How can a small protein hold on to a surface that mixes oily side chains with charged ones? The site on this target, a DUF1963 domain-containing protein from Actinoplanes, spans helices, loops and strands, and any polar group that a binder covers there needs compensation for the water it loses. Every structure and binding outcome here comes from computation rather than experiment.

The target sequence is: MNLPAEVRALVRTRFAEPRANALLALSRPSIGYEPSDEGWSAFGGEPRLAAFDWPMHRGTPMLLLAALDGDEAATLLGPAWPFPDDGSLLFFHDEDFTAGWSPHGDTACRVLHVPADPVAPLPRIRRTIEPTPLTPAPQATLPAPEDLADHLDVDLDELLHLAEDLRPHLPVPRHRLLGHPDHLGPQPPDHRPLLQLRPEAGTVWGEVVSVTFWITDADLATGTLTHVRRTYEMA

The starting design, a 72-residue minibinder with two helices joined by a loop, is: SGAEILGEYLNLISKKAENFAKYVYFLVKNADDDDEDDDEVEENIETLEKMGKKLIKVIDSFIKKLKEELAK

Backbone model:
Amino acid sequence: MNLPAEVRALVRTRFAEPRANALLALSRPSIGYEPSDEGWSAFGGEPRLAAFDWPMHRGTPMLLLAALDGDEAATLLGPAWPFPDDGSLLFFHDEDFTAGWSPHGDTACRVLHVPADPVAPLPRIRRTIEPTPLTPAPQATLPAPEDLADHLDVDLDELLHLAEDLRPHLPVPRHRLLGHPDHLGPQPPDHRPLLQLRPEAGTVWGEVVSVTFWITDADLATGTLTHVRRTYEMA
Amino acid sequence: SGAEILGEYLNLISKKAENFAKYVYFLVKNADDDDEDDDEVEENIETLEKMGKKLIKVIDSFIKKLKEELAK
Repeated sequence: MNLPAEVRALVRTRFAEPRANALLALSRPSIGYEPSDEGWSAFGGEPRLAAFDWPMHRGTPMLLLAALDGDEAATLLGPAWPFPDDGSLLFFHDEDFTAGWSPHGDTACRVLHVPADPVAPLPRIRRTIEPTPLTPAPQATLPAPEDLADHLDVDLDELLHLAEDLRPHLPVPRHRLLGHPDHLGPQPPDHRPLLQLRPEAGTVWGEVVSVTFWITDADLATGTLTHVRRTYEMA
Repeated sequence: SGAEILGEYLNLISKKAENFAKYVYFLVKNADDDDEDDDEVEENIETLEKMGKKLIKVIDSFIKKLKEELAK
């Protein structure tokens, strides 16, 4: 998955080839999702998957925030997709965003892969949101200017100018799978984004404007979901 | 222009400072929670330190740029 030609050209116009190549090497594949009338993936939703134990937090069923189709993601990301290509990745969060921020990221969120099973009954215990289908688009992306400054011997003001020039060619999608952070909220150490979500119809997140699920490089490489963390961005 | 870039720095500083302050409030508000996990507390402190260090770097870059513009 490559950055747009316009992005690569702008970078090569501003920087000599060794620095331009170093910057472009920081790109990551991602999938941007937009709300749509139809799609295999959804914000919210009702899973039609093999039987699984619905995640609980302090005795209450967690809210299913997103169900991302595995075959769709595998097709668009290719080798960058380390999870199974059947069924779905399910993203769960504690039900109460209005109580504020939970300090226990791994106990207040859960990410599961569940295989497809078209004849499975619906889960008896579940907590869902009216589904908003999502249309996927593959998109390579770059780190924020201040993060680029950490990797490159380039003044931040040059990188801020570059970012302004790149903005029309690297639109920020509503939701993003993998890639780099789109927001300025907290980032756990040695983690990268797994999924960045913004609210859709039928949710009440109070002052929370995004939720990010985070994964380590090691866990991403092995397709391990048991240590996913989450953070919030506030308004 | 110089004025435009100084404005972008100020916007970035403002957004990072707000997020840093909200995270500090979160950690302080929940410091006495009965749900104790030493590894999670340590990661949250490390996250806070990283946020603070990034904010300081942006402010330092801004001050350097501001000095250059004022010396013209």

Each variant is made from the best design so far, called the incumbent, and compared with it.

Q: What happens with valine in place of both Tyr9 and Tyr23, in the binder's first helix?

A: Predicted binding is weaker, and the starting design remains the incumbent. Neither design can be placed reliably on the target, so there are no contacts to compare. Valine is smaller than tyrosine and less suited to a helix, which may matter at either position.

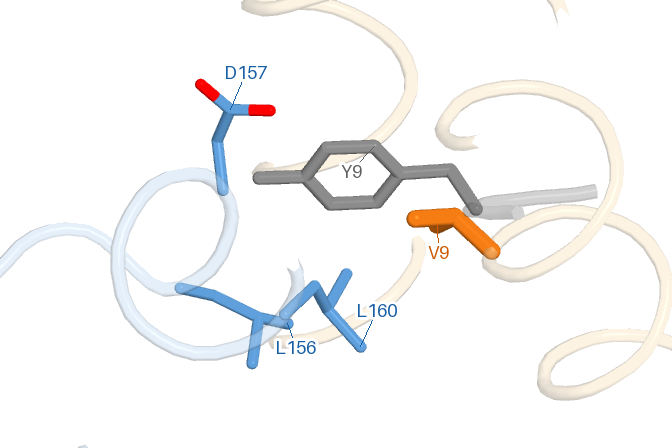
Valine in place of Tyr9, with the old side chain gray, the new one orange, and target residues Leu156, Asp157 and Leu160 blue. Dashes in these pictures mark polar contacts in a single prediction; the text counts only contacts that most of the models share.

Q: How does valine in place of Leu12, also in the first helix, fare?

A: This mutation is computed to be unfavorable and is dropped. The binding arrangement is again uncertain. Both residues are hydrophobic, but valine is shorter and branches next to the backbone, so lost reach or helix stability is a plausible cause.

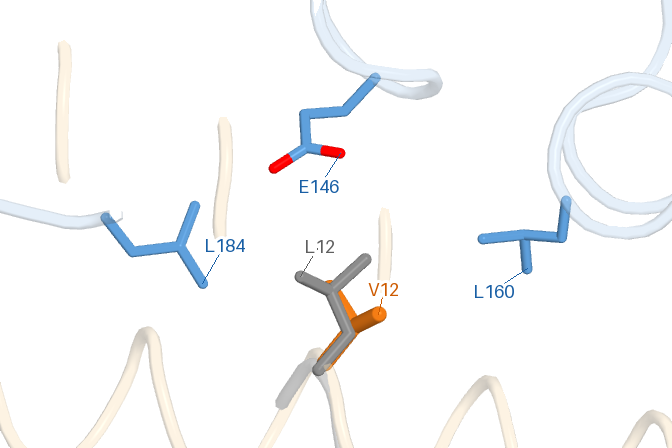
Valine in place of Leu12, with target residues Glu146, Leu160 and Leu184.

Q: What about methionine in place of Ile5 together with alanine in place of Leu12?

A: The variant is predicted to bind worse, so the incumbent stays. No dependable model of the complex explains why. Alanine favors helices, so if position 12 contributes both here and in the valine variant, lost bulk is the likelier common cause. Methionine could also be responsible.

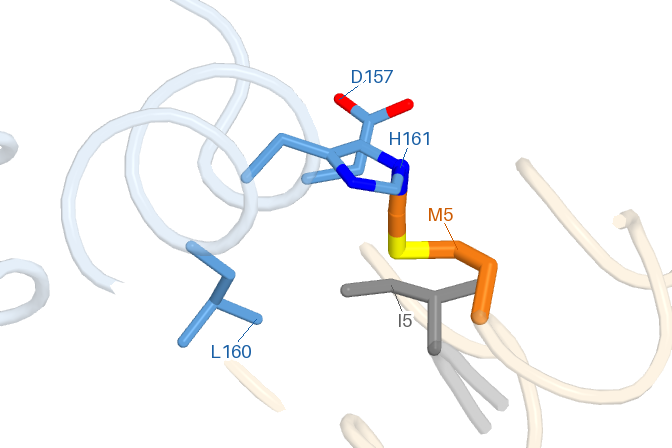
Methionine in place of Ile5, with target residues Asp157, Leu160 and His161.

Q: What does valine in place of Glu40 do in the binder's second helix?

A: Predicted binding is about the same, and Glu40 is retained. The mutation removes a negative charge, but with the binder still lacking a settled position, it says little about what the target prefers here.

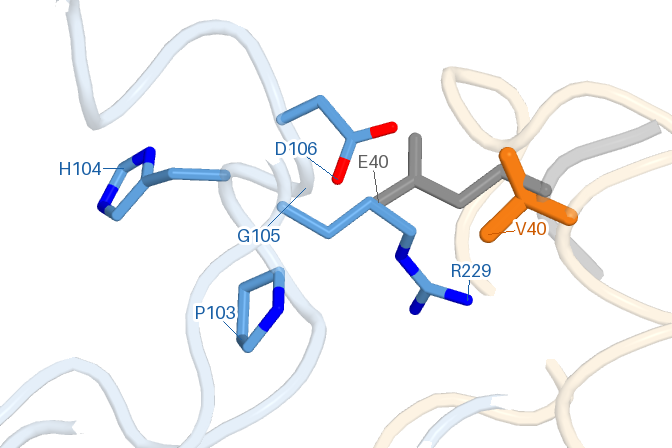
Valine in place of Glu40, with target residues Pro103, His104, Gly105, Asp106 and Arg229.

Q: How does histidine in place of Lys50, further along the second helix, compare?

A: Predicted binding is far stronger, and this variant becomes the incumbent. The binder now takes a well-defined position, with His50 resting against Gln187 and Pro189 in a target loop. A compact, largely uncharged ring may suit this proline-rich stretch better than a long, flexible cation does. That is an inference, since the starting design offers no reliable lysine contacts for comparison.

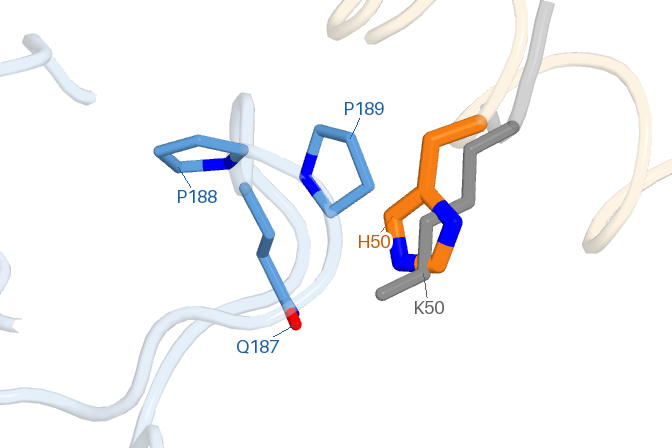
Histidine in place of Lys50, with target residues Gln187, Pro188 and Pro189.

Q: What follows from phenylalanine in place of Glu43, in the same helix?

A: The mutation is predicted to be helpful and joins His50 in the incumbent. Glu43 lies against target Arg229, making a salt bridge and a hydrogen bond involving the backbone. Phe43 gives up those polar bonds but keeps touching Arg229, and also covers target Pro188 and Thr231.

Binder Asp39 and Glu40 now pair with Arg229, and binder Glu36 meets target Gly105, while binder Lys54 loses a hydrogen bond to target Gln187. The ring probably adds useful packing while its acidic neighbors take over the arginine's charge.

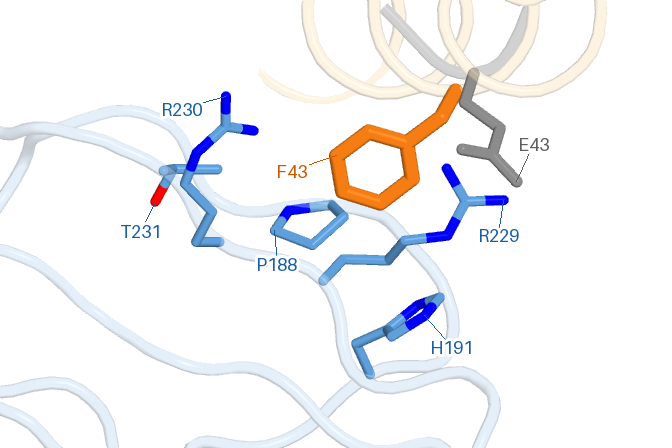
Phenylalanine in place of Glu43, with target residues Pro188, His191, Arg229, Arg230 and Thr231.

Q: What is the effect of asparagine in place of Phe26, in the first helix, combined with lysine in place of His50?

A: The pair is predicted to be harmful and is not kept. Phe26 lies against target Pro103 and His104, whereas Asn26 only grazes Pro103 and Met234. His50, which in the incumbent meets target Pro188 and Pro189, gives way to a lysine against Gln187 and Pro189.

Elsewhere, binder Asp39 loses its salt bridge and Asp35 and Thr47 lose contacts, though Leu12 and Lys54 gain some. The earlier result at position 50 casts suspicion on the lysine, but it still reaches the loop, and this variant cannot separate the mutations.

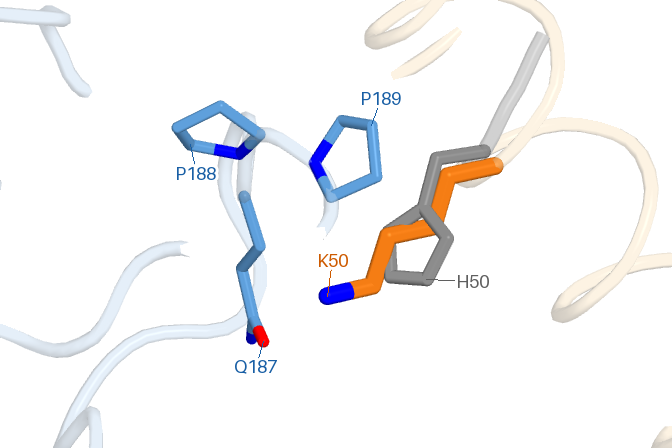
Lysine in place of His50, with target residues Gln187, Pro188 and Pro189.

Q: What happens with asparagine in place of Glu8, in the first helix, and glycine in place of Glu36, in the binder's loop?

A: Predicted binding is essentially unchanged, and the incumbent stands. Glu8 only brushes target Leu160 and His161, while Asn8 settles against Leu160. Gly36 loses the glutamate's contact with target Gly105. Either both changes matter little or they offset each other.

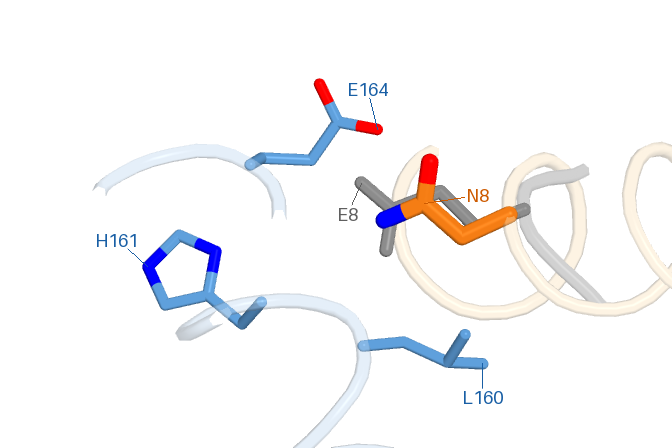
Asparagine in place of Glu8, with target residues Leu160, His161 and Glu164.

Q: How does leucine in place of Glu8 fare alongside tyrosine in place of Lys57, in the second helix?

A: This variant is predicted to bind better, and both mutations enter the incumbent. Leu8 sits against target Leu160 and Glu164, where glutamate makes only glancing contact with that helix. Tyr57 trades the lysine's salt bridge with target Asp150 for packing against Glu146, Ala149 and Leu156. Binder Leu12 also reaches target Leu184, and Lys54 hydrogen-bonds to the backbone of target Glu146, while His50 leaves Pro188.

Both new side chains can cover nonpolar parts of the target's helices, a plausible source of the gain, but neither can be credited alone.

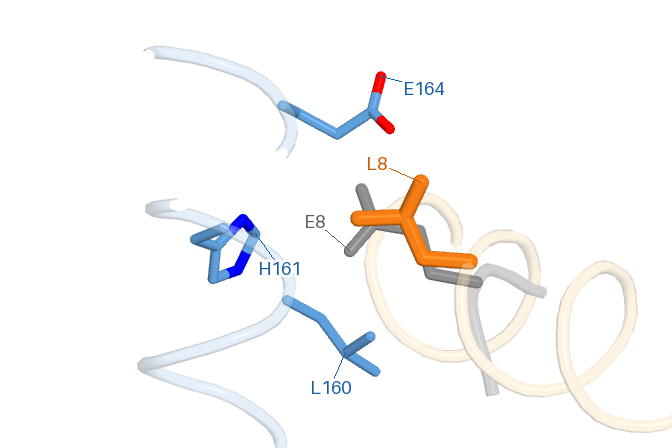
Leucine in place of Glu8, with target residues Leu160, His161 and Glu164.

Q: What does lysine in place of Phe26 do?

A: It is predicted to be harmless but no improvement, so Phe26 stays. In this incumbent the ring touches target Trp101 and Tyr232, and lysine keeps only Tyr232. Meanwhile binder Asn19 gains a hydrogen bond to the backbone of target Leu184, and His50 regains Pro188, which may compensate. An aromatic ring appears optional here.

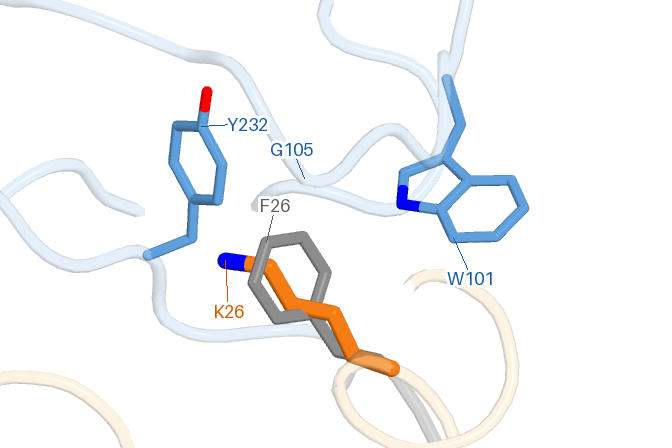
Lysine in place of Phe26, with target residues Trp101, Gly105 and Tyr232.

Q: And glutamate in place of Asp35, in the binder's loop?

A: The mutation is computed to be neutral and is not carried forward. Either acid forms a salt bridge with target Arg58. The longer glutamate also approaches the like charge of target Asp106, with no evident net cost.

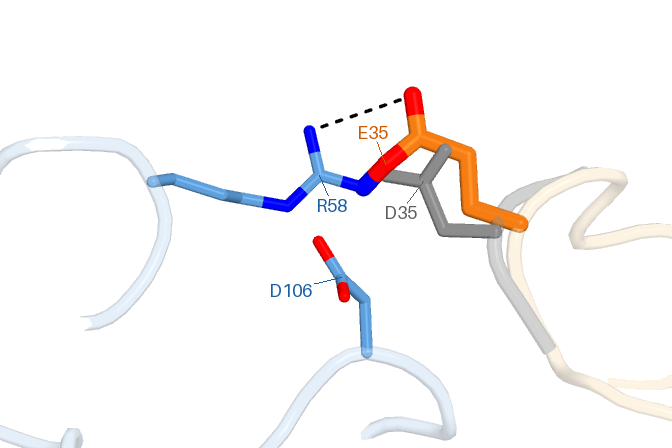
Glutamate in place of Asp35, with target residues Arg58 and Asp106.

Q: What comes of glutamine in place of Asp33, in the same loop?

A: Predicted binding holds level, leaving the incumbent as it is. Neither residue makes lasting contact with the target, which probably explains why removing the charge matters so little.

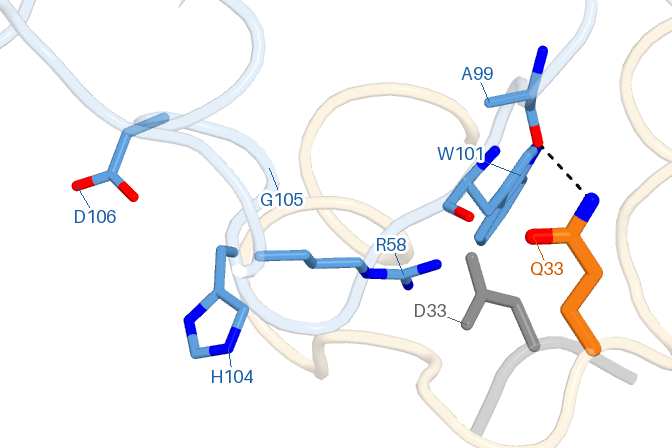
Glutamine in place of Asp33, with target residues including Arg58, Trp101, His104 and Asp106.

Q: How does phenylalanine in place of Leu8 compare?

A: The variant is predicted to bind about equally well, so Leu8 remains. Phenylalanine keeps the contacts with target Leu160 and Glu164 and adds His161, while binder Asp35 comes near the like-charged target Asp106. Touching more of the target does not necessarily improve the prediction.

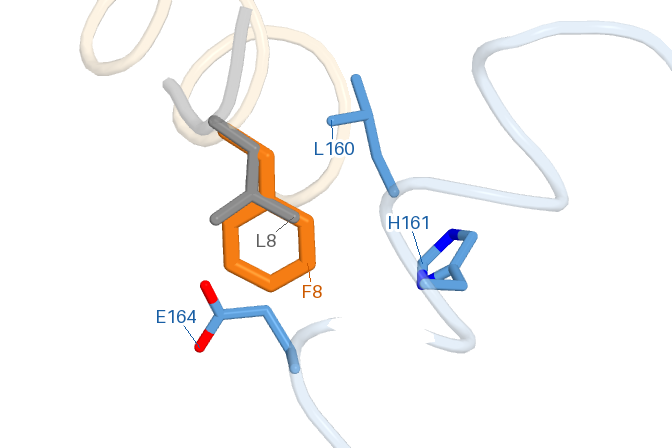
Phenylalanine in place of Leu8, with target residues Leu160, His161 and Glu164.

Q: What happens with leucine in place of Tyr23, in the first helix?

A: There is no appreciable change in predicted binding, and Tyr23 is kept. Both side chains lean on target Pro186, suggesting that this contact calls for nonpolar surface without requiring a ring or a hydroxyl.

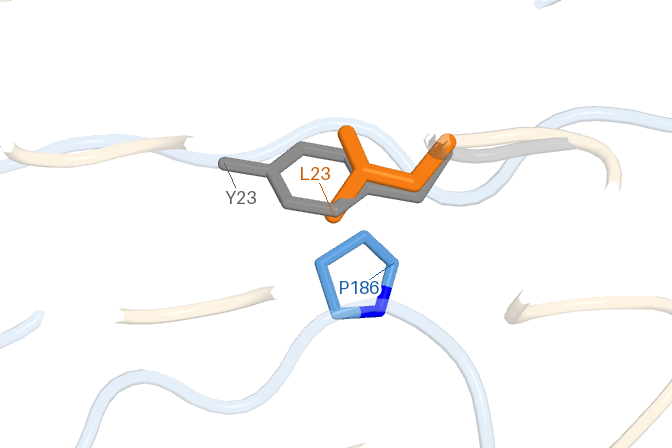
Leucine in place of Tyr23, with target residue Pro186.

Q: What about glutamate in place of Asp35 together with phenylalanine in place of Glu40?

A: The combination is computed to be neutral, and neither mutation is adopted. Asp35 forms a salt bridge with target Arg58, but here Glu35 merely skims Arg58 and His104. Phe40 exchanges the glutamate's salt bridges with target Arg229 and Arg230 for packing against Pro103, His104 and Gly105. Binder Asn30 also meets Pro103, while Asp39 approaches the negative charge of target Asp106. New packing may roughly balance the poorer charge pairing.

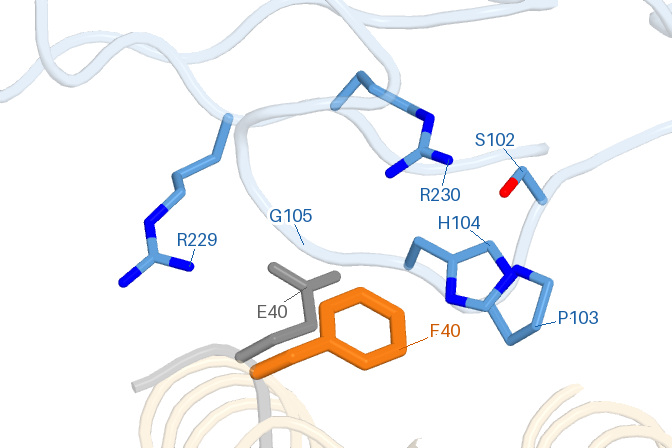
Phenylalanine in place of Glu40, with target residues including Pro103, His104, Gly105, Arg229 and Arg230.

Q: What does histidine in place of Asp33 do?

A: Predicted binding is much the same, and the incumbent stays. Like aspartate and glutamine, histidine finds no steady partner on the target from this loop position.

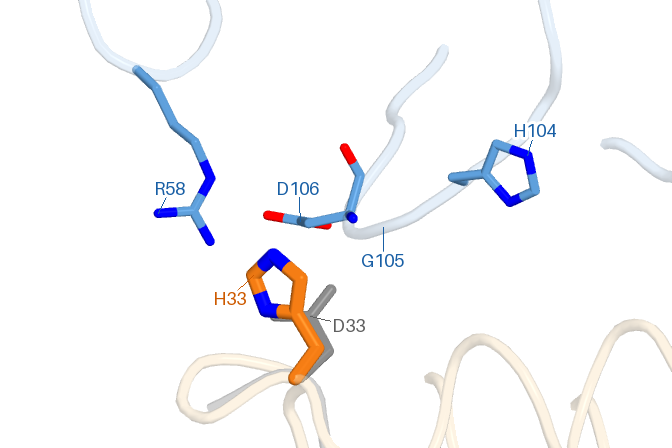
Histidine in place of Asp33, with target residues Arg58, His104, Gly105 and Asp106.

The best design overall carries leucine in place of Glu8, phenylalanine in place of Glu43, histidine in place of Lys50 and tyrosine in place of Lys57. It is predicted to bind far better than the starting design, with a confidently modelled interface.

Its sequence is: SGAEILGLYLNLISKKAENFAKYVYFLVKNADDDDEDDDEVEFNIETLEHMGKKLIYVIDSFIKKLKEELAK

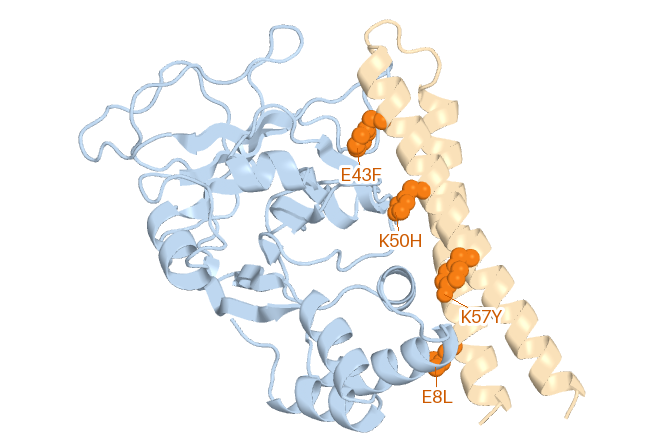
The whole final complex, with the target pale blue, the binder pale orange and the side chains that differ from the start as orange spheres.

Against this target, the predictions favor rings on the binder's second helix facing the proline-rich loop. The clearest evidence is for His50, against target Gln187 and Pro189, and Phe43, against Pro188, Arg229 and Thr231. Over the target's helices they favor Leu8 and Tyr57 as a pair, with phenylalanine equally acceptable at position 8. Binder Ile5, Tyr9 and Leu12 cover target leucines in the final model, and Tyr23 covers Pro186, a job that leucine also does.

Complementary charges surround this packing. Binder Asp35, Asp39 and Glu40 face target arginines, while Lys16, Lys54 and Lys65 face target acids, although some salt bridges can be traded for packing at no predicted cost. Position 26 accepts lysine, and position 33 tolerates each residue tried. The changes to avoid, according to the predictions, are returning lysine to position 50, shortening Leu12, and reducing Tyr9 and Tyr23 together to valine.